An arginine side chain projects from one strand of the target, a bacterial DUF1203 domain-containing protein, beside a stretch of loop rich in glycine. It is a charged landmark in a site otherwise notable for its prolines and aromatic rings. The binder is a 66-residue helical miniprotein. All structures and binding outcomes described here are computed predictions, not measurements.

Target: MISYRFAGITADIADHVRSHLSSPQYGHPVHVERATGYGPCRVCLDTFREGEEDRILFTYQPFADPAALPSPGPIYIHRESCPRFDAPMVPPALRRLPLVLEGYGPQGSLVRQERVGAREPGGLLDELFEDARLEYAHVRNAEAGCFIARVERVFVCG

Starting binder: GKEERDEALKKELSAYIDEAPKMSAEELREIVEKYEKLVKDAPKEVKAEVQVLKKYAKAAEKGIEF

In silico complex, binder last:
């Protein structure tokens, strides 16, 4: 049984970034560039087509409090509108990335941190969410440390 | 005073973050080293901007994507 749900960043944030060309949380200017690498986009959680489309780089804080720690960092989204990922599955594009999973408790405290390595990330997320202290998880790139996705715990209604 | 200084630091750091994608790892390291000392007593939101620059520096040094 799937016990988690991946979601890209919200349409409100993406629409603001695309229309105002600034970080909504920090006011930092964005950078629009032709994609030189595969990603991922933090809205659709899929890869960029190198040389064929533009992407936007901007500063983002995945926590509700912009001043929270861990610190904010740069992330990518598509320049053009793209569908937000929101599904109870690991996005296929993430399976080939070096990932770290961070499990957070009710006050936003880091409870557990796991490097995915060669393990299957969905199975590891199922194991992490057996810990009742965790409310949600973040996925980060294990090399750059930048935020990739929020993972919600899924509660099965009976 | 302190509030004016904190605002000046935030403005300077924001400008460097705007420039960061075009800067070399060496340039970014020098800026980070300077501003880490200057923001020691600053609010958390100002300190966080130095951490953003550190992420740009690491990416430039290692040739990795965000």
């Amino acid at each position: 049984m799937i016990s988690y749900r991946f979601a890209g960043i919200t349409a409100d944030i993406a629409d603001h970034v695309r229309s105002h060309l600034s970080s909504p949380q920090y006011g930092h200017p964005v950078h629009v560039e032709r994609a030189t690498g595969y990603g991922p986009c933090r809205v659709c959680l899929d890869t960029f087509r190198e040389g064929e489309e533009d992407r936007i780089l901007f500063t983002y804080q995945p926590f509700a409090d912009p001043a929270a720690l861990p610190s904010p960092g740069p992330i990518y989204i598509h320049r053009e509108s793209c569908p937000r990922f929101d599904a109870p599955m690991v996005p296929p594009a993430l399976r080939r990335l070096p990932l770290v999973l961070e499990g957070y408790g009710p006050q936003g405290s880091l409870v557990r941190q796991e490097r995915v390595g060669a393990r299957e990330p969905g199975g590891l997320l199922d194991e992490l969410f057996e810990d009742a202290r965790l409310e949600y998880a973040h996925v980060r790139n294990a090399e750059a440390g930048c935020f990739i996705a929020r993972v919600e715990r899924v509660f099965v209604c009976g | 005073g302190k509030e004016e200084r904190d605002e000046a630091l935030k403005k300077e750091l924001s400008a460097y973050i705007d420039e960061a994608p075009k800067m070399s790892a060496e340039e970014l390291r020098e800026i980070v080293e300077k501003y880490e000392k200057l923001v020691k007593d600053a609010p958390k939101e100002v300190k966080a901007e130095v951490q953003v620059l550190k992420k740009y520096a690491k990416a430039a040094e290692k040739g990795i994507e965000f």

The binder meets the target through helix 1, helix 3 and a C-terminal loop. Every mutation is made in the binder and judged against the working design, the best one so far.

## Design 1: F66P

The binder's terminal F66 packs against target L57, P74, Y76 and C146, and forms a backbone hydrogen bond with target R42. With proline in its place, the modelled interface improves, and this becomes the working design. The proline keeps the R42 bond and the contacts with Y76 and C146. Its ring restricts the backbone, which may help settle the end of the chain.

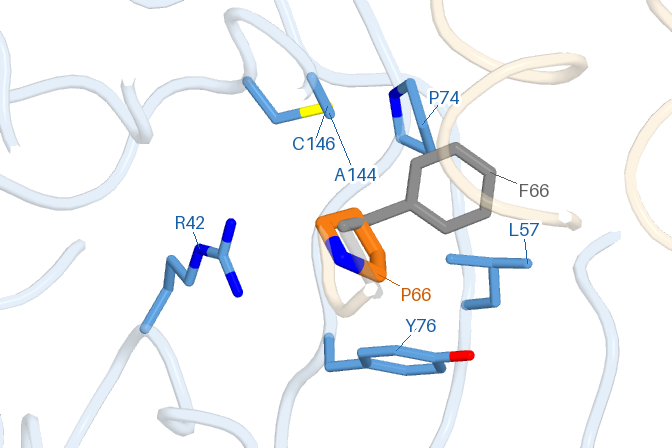
F66P, with the old side chain in gray, the new one in orange, and target residues including R42, Y76 and C146 in blue. Here and below, any dashes link polar atoms that lie close in one sampled model; a bond that most other predictions lack is treated as absent in the text.

## Design 2: P21S + A48L

Binder P21 in helix 1 rests on target H31, while A48 in helix 3 grazes target L69 and S71. The double mutant is predicted to bind worse and is set aside. Serine still touches H31 and leucine reaches target A67 and S71, but binder K55 loses its hydrogen bond to S71. Crowding by leucine is plausible, although either mutation could be responsible.

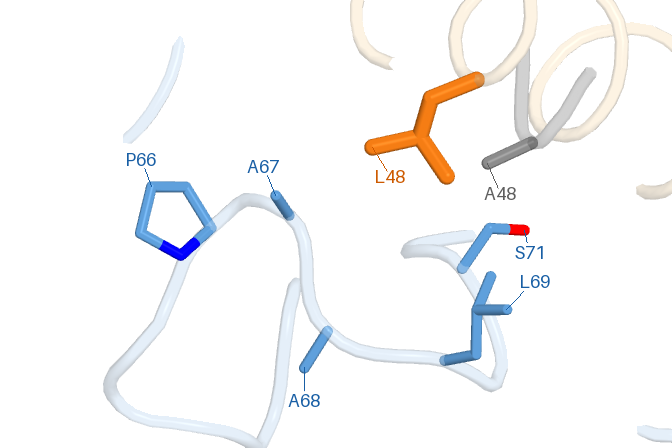
A48L beside target A67, L69 and S71.

## Design 3: E49H + E65D

Binder E49 has no stable partner, whereas E65 in the terminal loop lies on target G37 and Y38 and forms a salt bridge with target R55. Together the mutations are predicted to improve binding, and both are kept. Histidine only brushes target H28. Aspartate preserves the salt bridge and hydrogen-bonds to the backbone of target Y38 and G39. The shorter acid may fit this loop better, but its contribution cannot be separated from the histidine's.

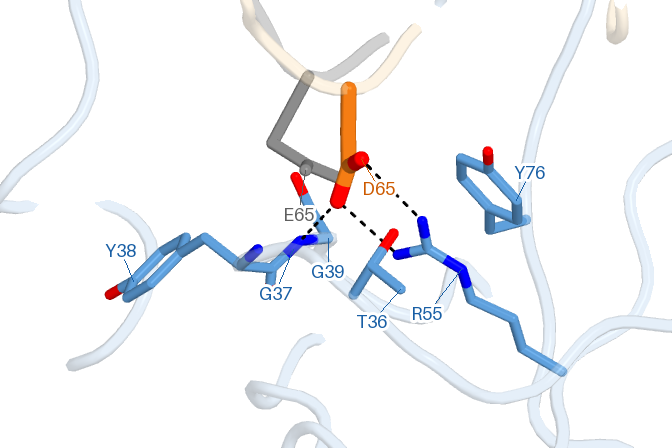
E65D among target G37, Y38, G39, R55 and Y76.

## Design 4: A48M

In the working design, binder A48 sits against target P72. The modelled interface deteriorates when methionine replaces it. The longer side chain adds contacts with target A67 and S71, yet binder V52 loses target G73, and binder K55 loses target G145 and C146. Bulk here probably displaces the neighbouring turns of helix 3, so alanine stays.

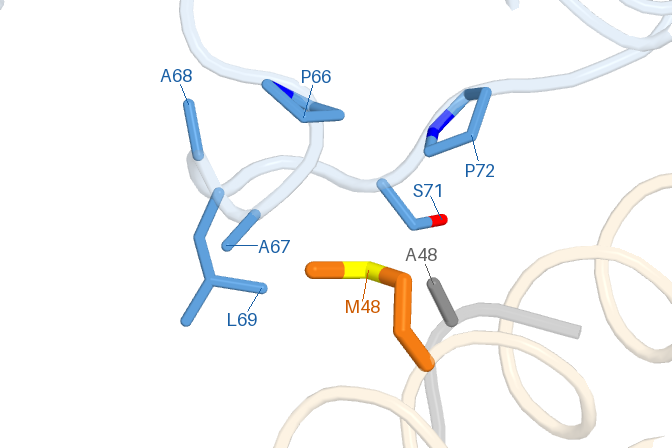
A48M next to target A67, S71 and P72.

## Design 5: K62I

Binder K62, near the end of helix 3, makes only glancing contact with target E143. Isoleucine here is predicted to bind much worse and is rejected. It does pack against E143, but a hydrocarbon cannot offset a carboxylate's charge. The lysine may supply an electrostatic attraction that requires little direct contact.

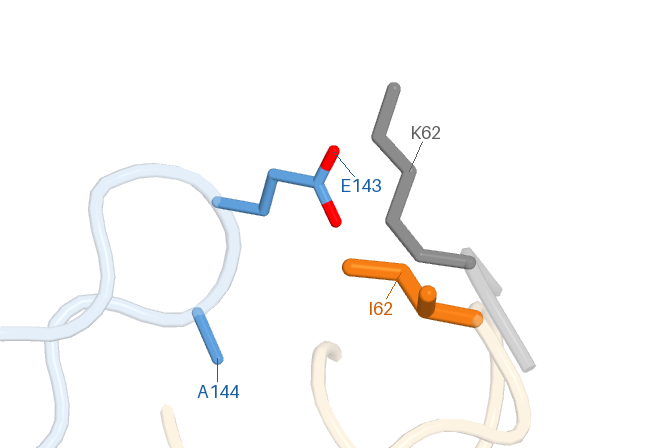
K62I near target E143 and A144.

## Design 6: K10A + D18A

In helix 1, binder K10 has no lasting contact with the target, while D18 packs on target P29 and forms a backbone hydrogen bond with target H31. The pair of alanines is predicted to impair binding, and neither is retained. A18 keeps the P29 contact without the hydrogen bond, and A10 remains out of contact. These changes do not establish which mutation is costly.

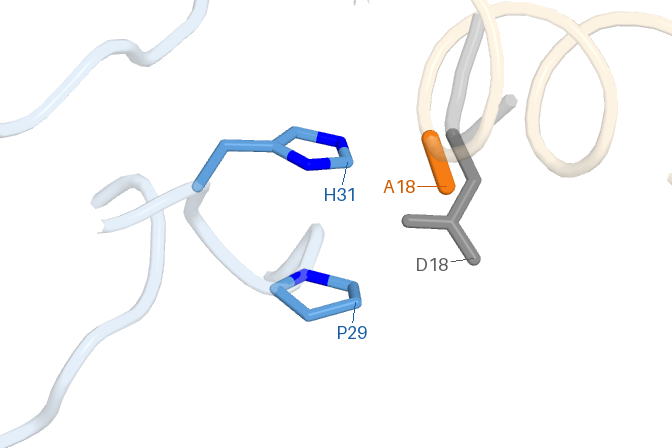
D18A beside target P29 and H31.

## Design 7: K62E

This mutation reverses the charge of binder K62, which lies just within reach of target E143. The modelled interface deteriorates sharply, with no reliable binding pose, so lysine remains. Repulsion between the two glutamates is a likely factor. Together with K62I, the result suggests that positive charge matters here.

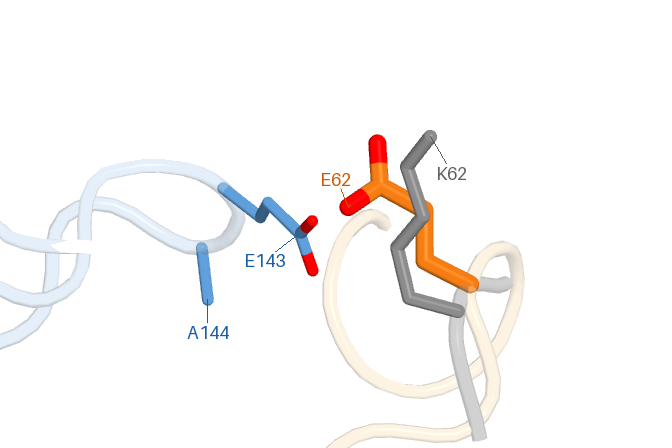
K62E near target E143 and A144.

## Design 8: D65Q

Binder D65 pairs with target R55, hydrogen-bonds to the backbone of target Y38 and G39, and packs on target G37, G39 and Y76. Glutamine is predicted to impair binding severely and is discarded. It hydrogen-bonds to R55 and Y76, but the salt bridge and the bonds to the loop backbone are gone. A longer, neutral amide seems a poor substitute for a carboxylate in this spot.

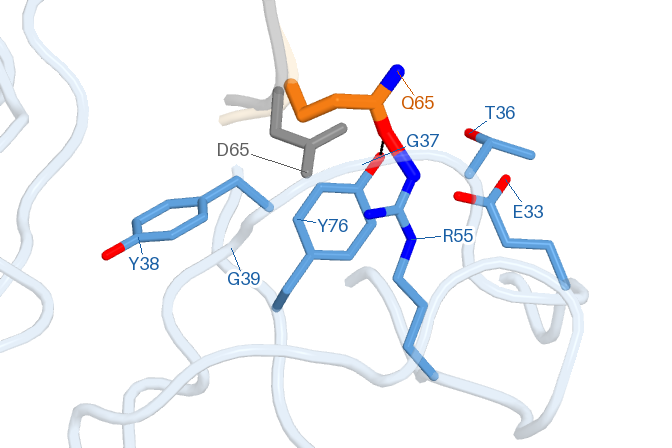
D65Q among target G37, Y38, G39, R55 and Y76.

## Design 9: I64H

Binder I64 in the terminal loop lightly touches target N141, E143 and A144. The histidine variant is predicted to bind worse, leaving isoleucine in place. Histidine finds no stable partner, and binder A48, Q51 and V52 lose contacts along target S71 to G73. Even a light hydrophobic contact may help position the binder.

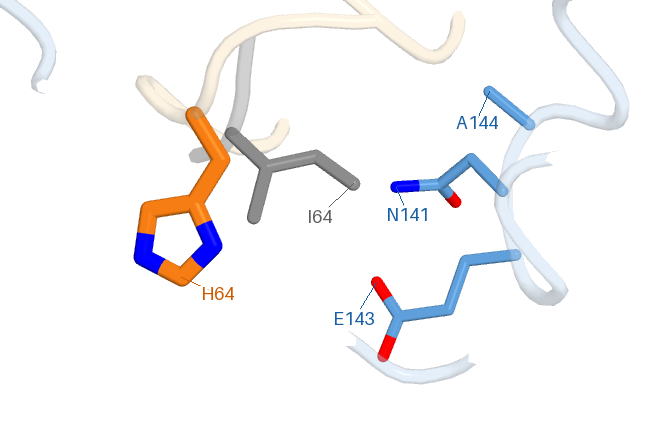
I64H beside target N141, E143 and A144.

## Design 10: Y56W + A59K

Binder Y56 in helix 3 packs on target L57 and P74, and A59, one turn along, skims target A144. With both enlarged, the modelled interface deteriorates greatly, and the pair is dropped. No dependable pose emerges from which to read contacts. Either side chain might be too large for the space available.

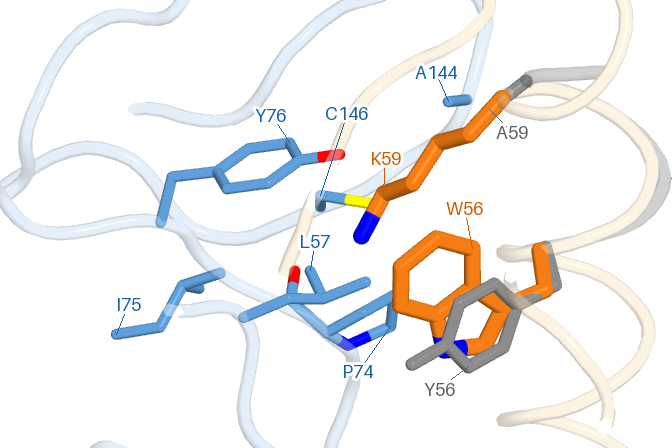
Y56W + A59K laid onto the working design's pose, near target L57, P74 and A144.

## Design 11: K58Y + P66L

Binder K58 rests on target A144, while the binder's P66 now packs against target L57, P74 and Y76. This combination is predicted to bind far worse and is not adopted. Both new residues preserve those contacts, with tyrosine adding target E143 and leucine adding target C146, but contacts fall away at binder I17, A48 and Q51. Losing the lysine's charge or the proline's rigidity could outweigh the extra packing.

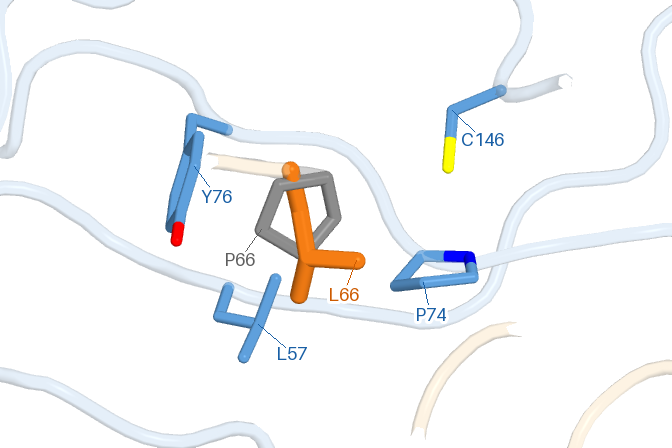
P66L against target L57, P74, Y76 and C146.

## Design 12: Y56N + A59F

Here binder Y56, over target L57 and P74, becomes small and polar, while A59, at the edge of target A144, becomes aromatic. The exchange is predicted to impair binding greatly, and the working design stands. The model finds no convincing pose. Lost hydrophobic packing at 56 and crowding at 59 are both possible causes.

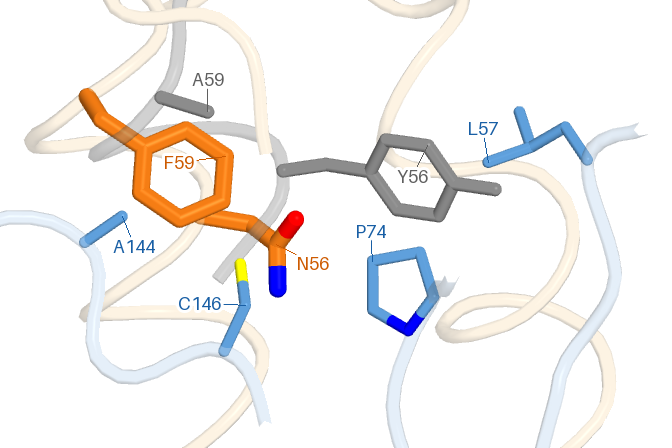
Y56N + A59F near target L57, P74, A144 and C146.

## Design 13: D18T

Binder D18 contacts target P29 and makes a backbone hydrogen bond with target H31. Threonine is predicted to improve binding and joins the working design. Like alanine earlier, it keeps P29 and gives up the hydrogen bond, so that bond appears dispensable. The contacts do not explain the gain.

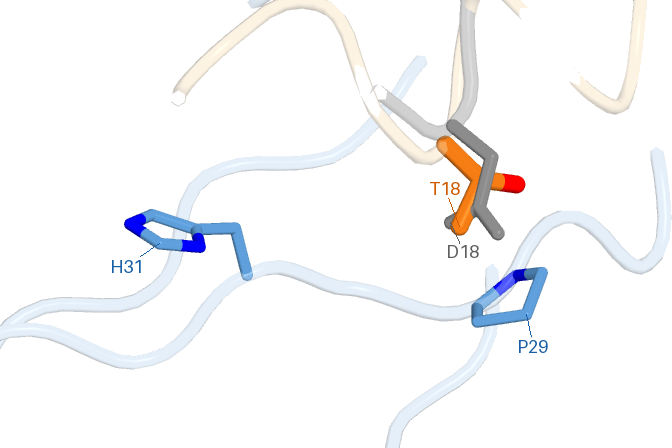
D18T beside target P29 and H31.

## Design 14: H49V

Binder H49 lies at the fringe of target Y26 and H28. On substitution with valine, the modelled interface deteriorates, so histidine is retained. Valine holds no contact with the target, and binder S14 loses a hydrogen bond to H28. The imidazole may help organize this edge of the interface in a way that a short, nonpolar side chain cannot.

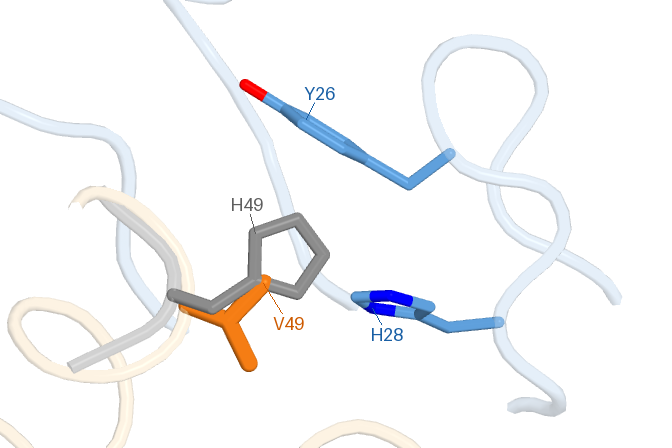
H49V near target Y26 and H28.

## Design 15: E45L + K58R

Binder E45 in helix 3 has no regular partner, and K58 packs on target A144. The modelled interface improves markedly, and both mutations are carried forward. Leucine settles against target Y26, P66 and A67, while arginine keeps the A144 contact and the positive charge. Binder K44 and K47 also gain target L69. The added hydrophobic packing is a likely explanation, although neither mutation is tested alone.

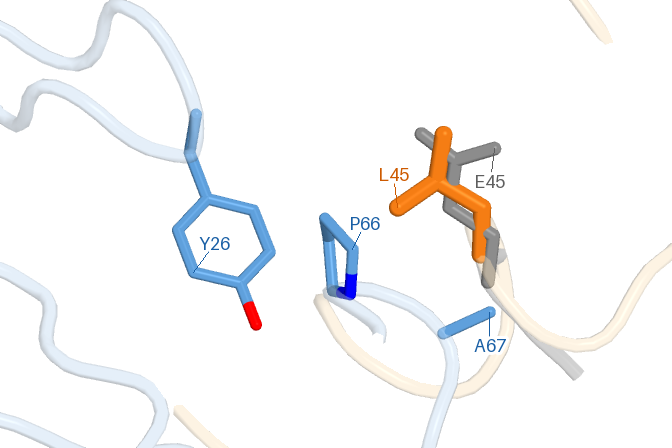
E45L against target Y26, P66 and A67.

## Design 16: L45R + A59E

Binder L45 covers target Y26, P66 and A67, and A59 makes slight contact with target A144. With charges at both positions, the design is predicted to bind much worse and is abandoned. No trustworthy pose is found. Arginine may suit the nonpolar patch poorly, and glutamate may crowd A144 or be repelled by target E143, but the effects cannot be separated.

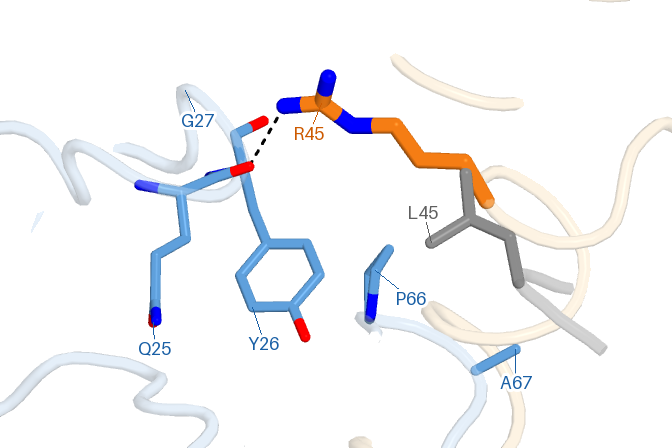
L45R near target Y26, P66 and A67.

## Design 17: A48R

Binder A48 now sits loosely beside target P66, L69 and P72. Arginine is predicted to impair binding drastically, and alanine again stays. The variant has no well-defined pose. In keeping with the leucine and methionine designs, this suggests limited room, and burying a charge among nonpolar residues would add to the cost.

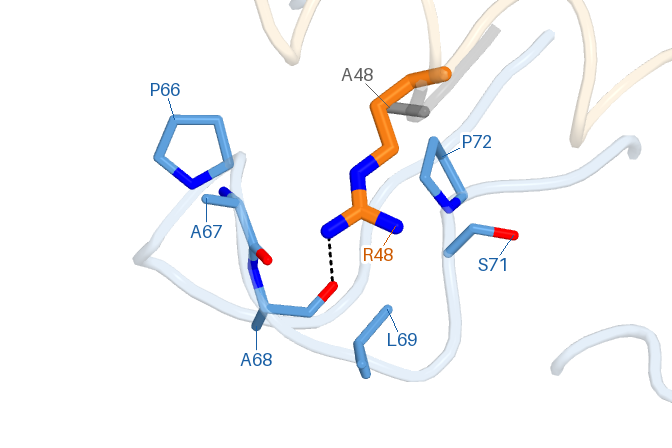
A48R beside target P66, L69 and P72.

## Design 18: Y56Q

Binder Y56, spanning target L57 and P74, is now mutated alone. The modelled interface deteriorates substantially, so tyrosine is kept. Glutamine touches P74 but not L57, and binder K44, K47 and Q51 lose their contacts with target L69 and P70. The aromatic ring probably provides a broad packing surface that holds helix 3 in position.

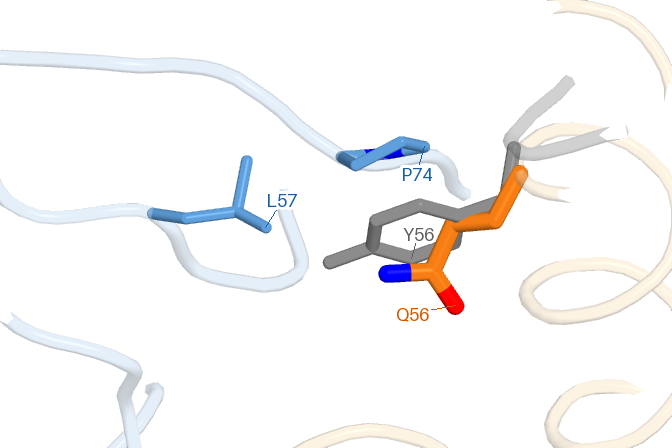
Y56Q over target L57 and P74.

## The resulting binder

The best design overall is design 15, which carries D18T + E45L + E49H + K58R + E65D + F66P. Its interface is modelled with confidence, and it is predicted to bind far better than the starting binder.

Final binder: GKEERDEALKKELSAYITEAPKMSAEELREIVEKYEKLVKDAPKLVKAHVQVLKKYARAAEKGIDP

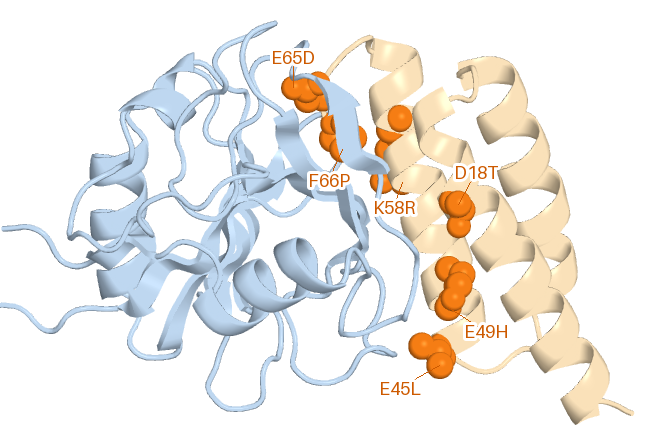
The final complex, with the target in pale blue, the binder in pale orange, and side chains that differ from the start as orange spheres.

The predictions favor a binder that lays helix 3 across the target's nonpolar patches. This means a hydrophobic side chain such as leucine at binder position 45, against target Y26, P66 and A67, and tyrosine at 56, over target L57 and P74. Position 48 does best with alanine. Alanine is also the cautious choice at 59, although larger residues there appear only in double mutants. At the edge of the site, histidine at 49 is favored beside target H28, and threonine at 18 beside target P29.

Toward the binder's C terminus, the predictions favor positive residues at 58 and 62 near target A144 and E143, isoleucine at 64, aspartate at 65 to engage target R55 and the loop backbone, and a terminal proline against target Y76. They disfavor bulk at 48, a polar amide at 56, and loss of charge at 62 or 65, even when the replacement makes new contacts.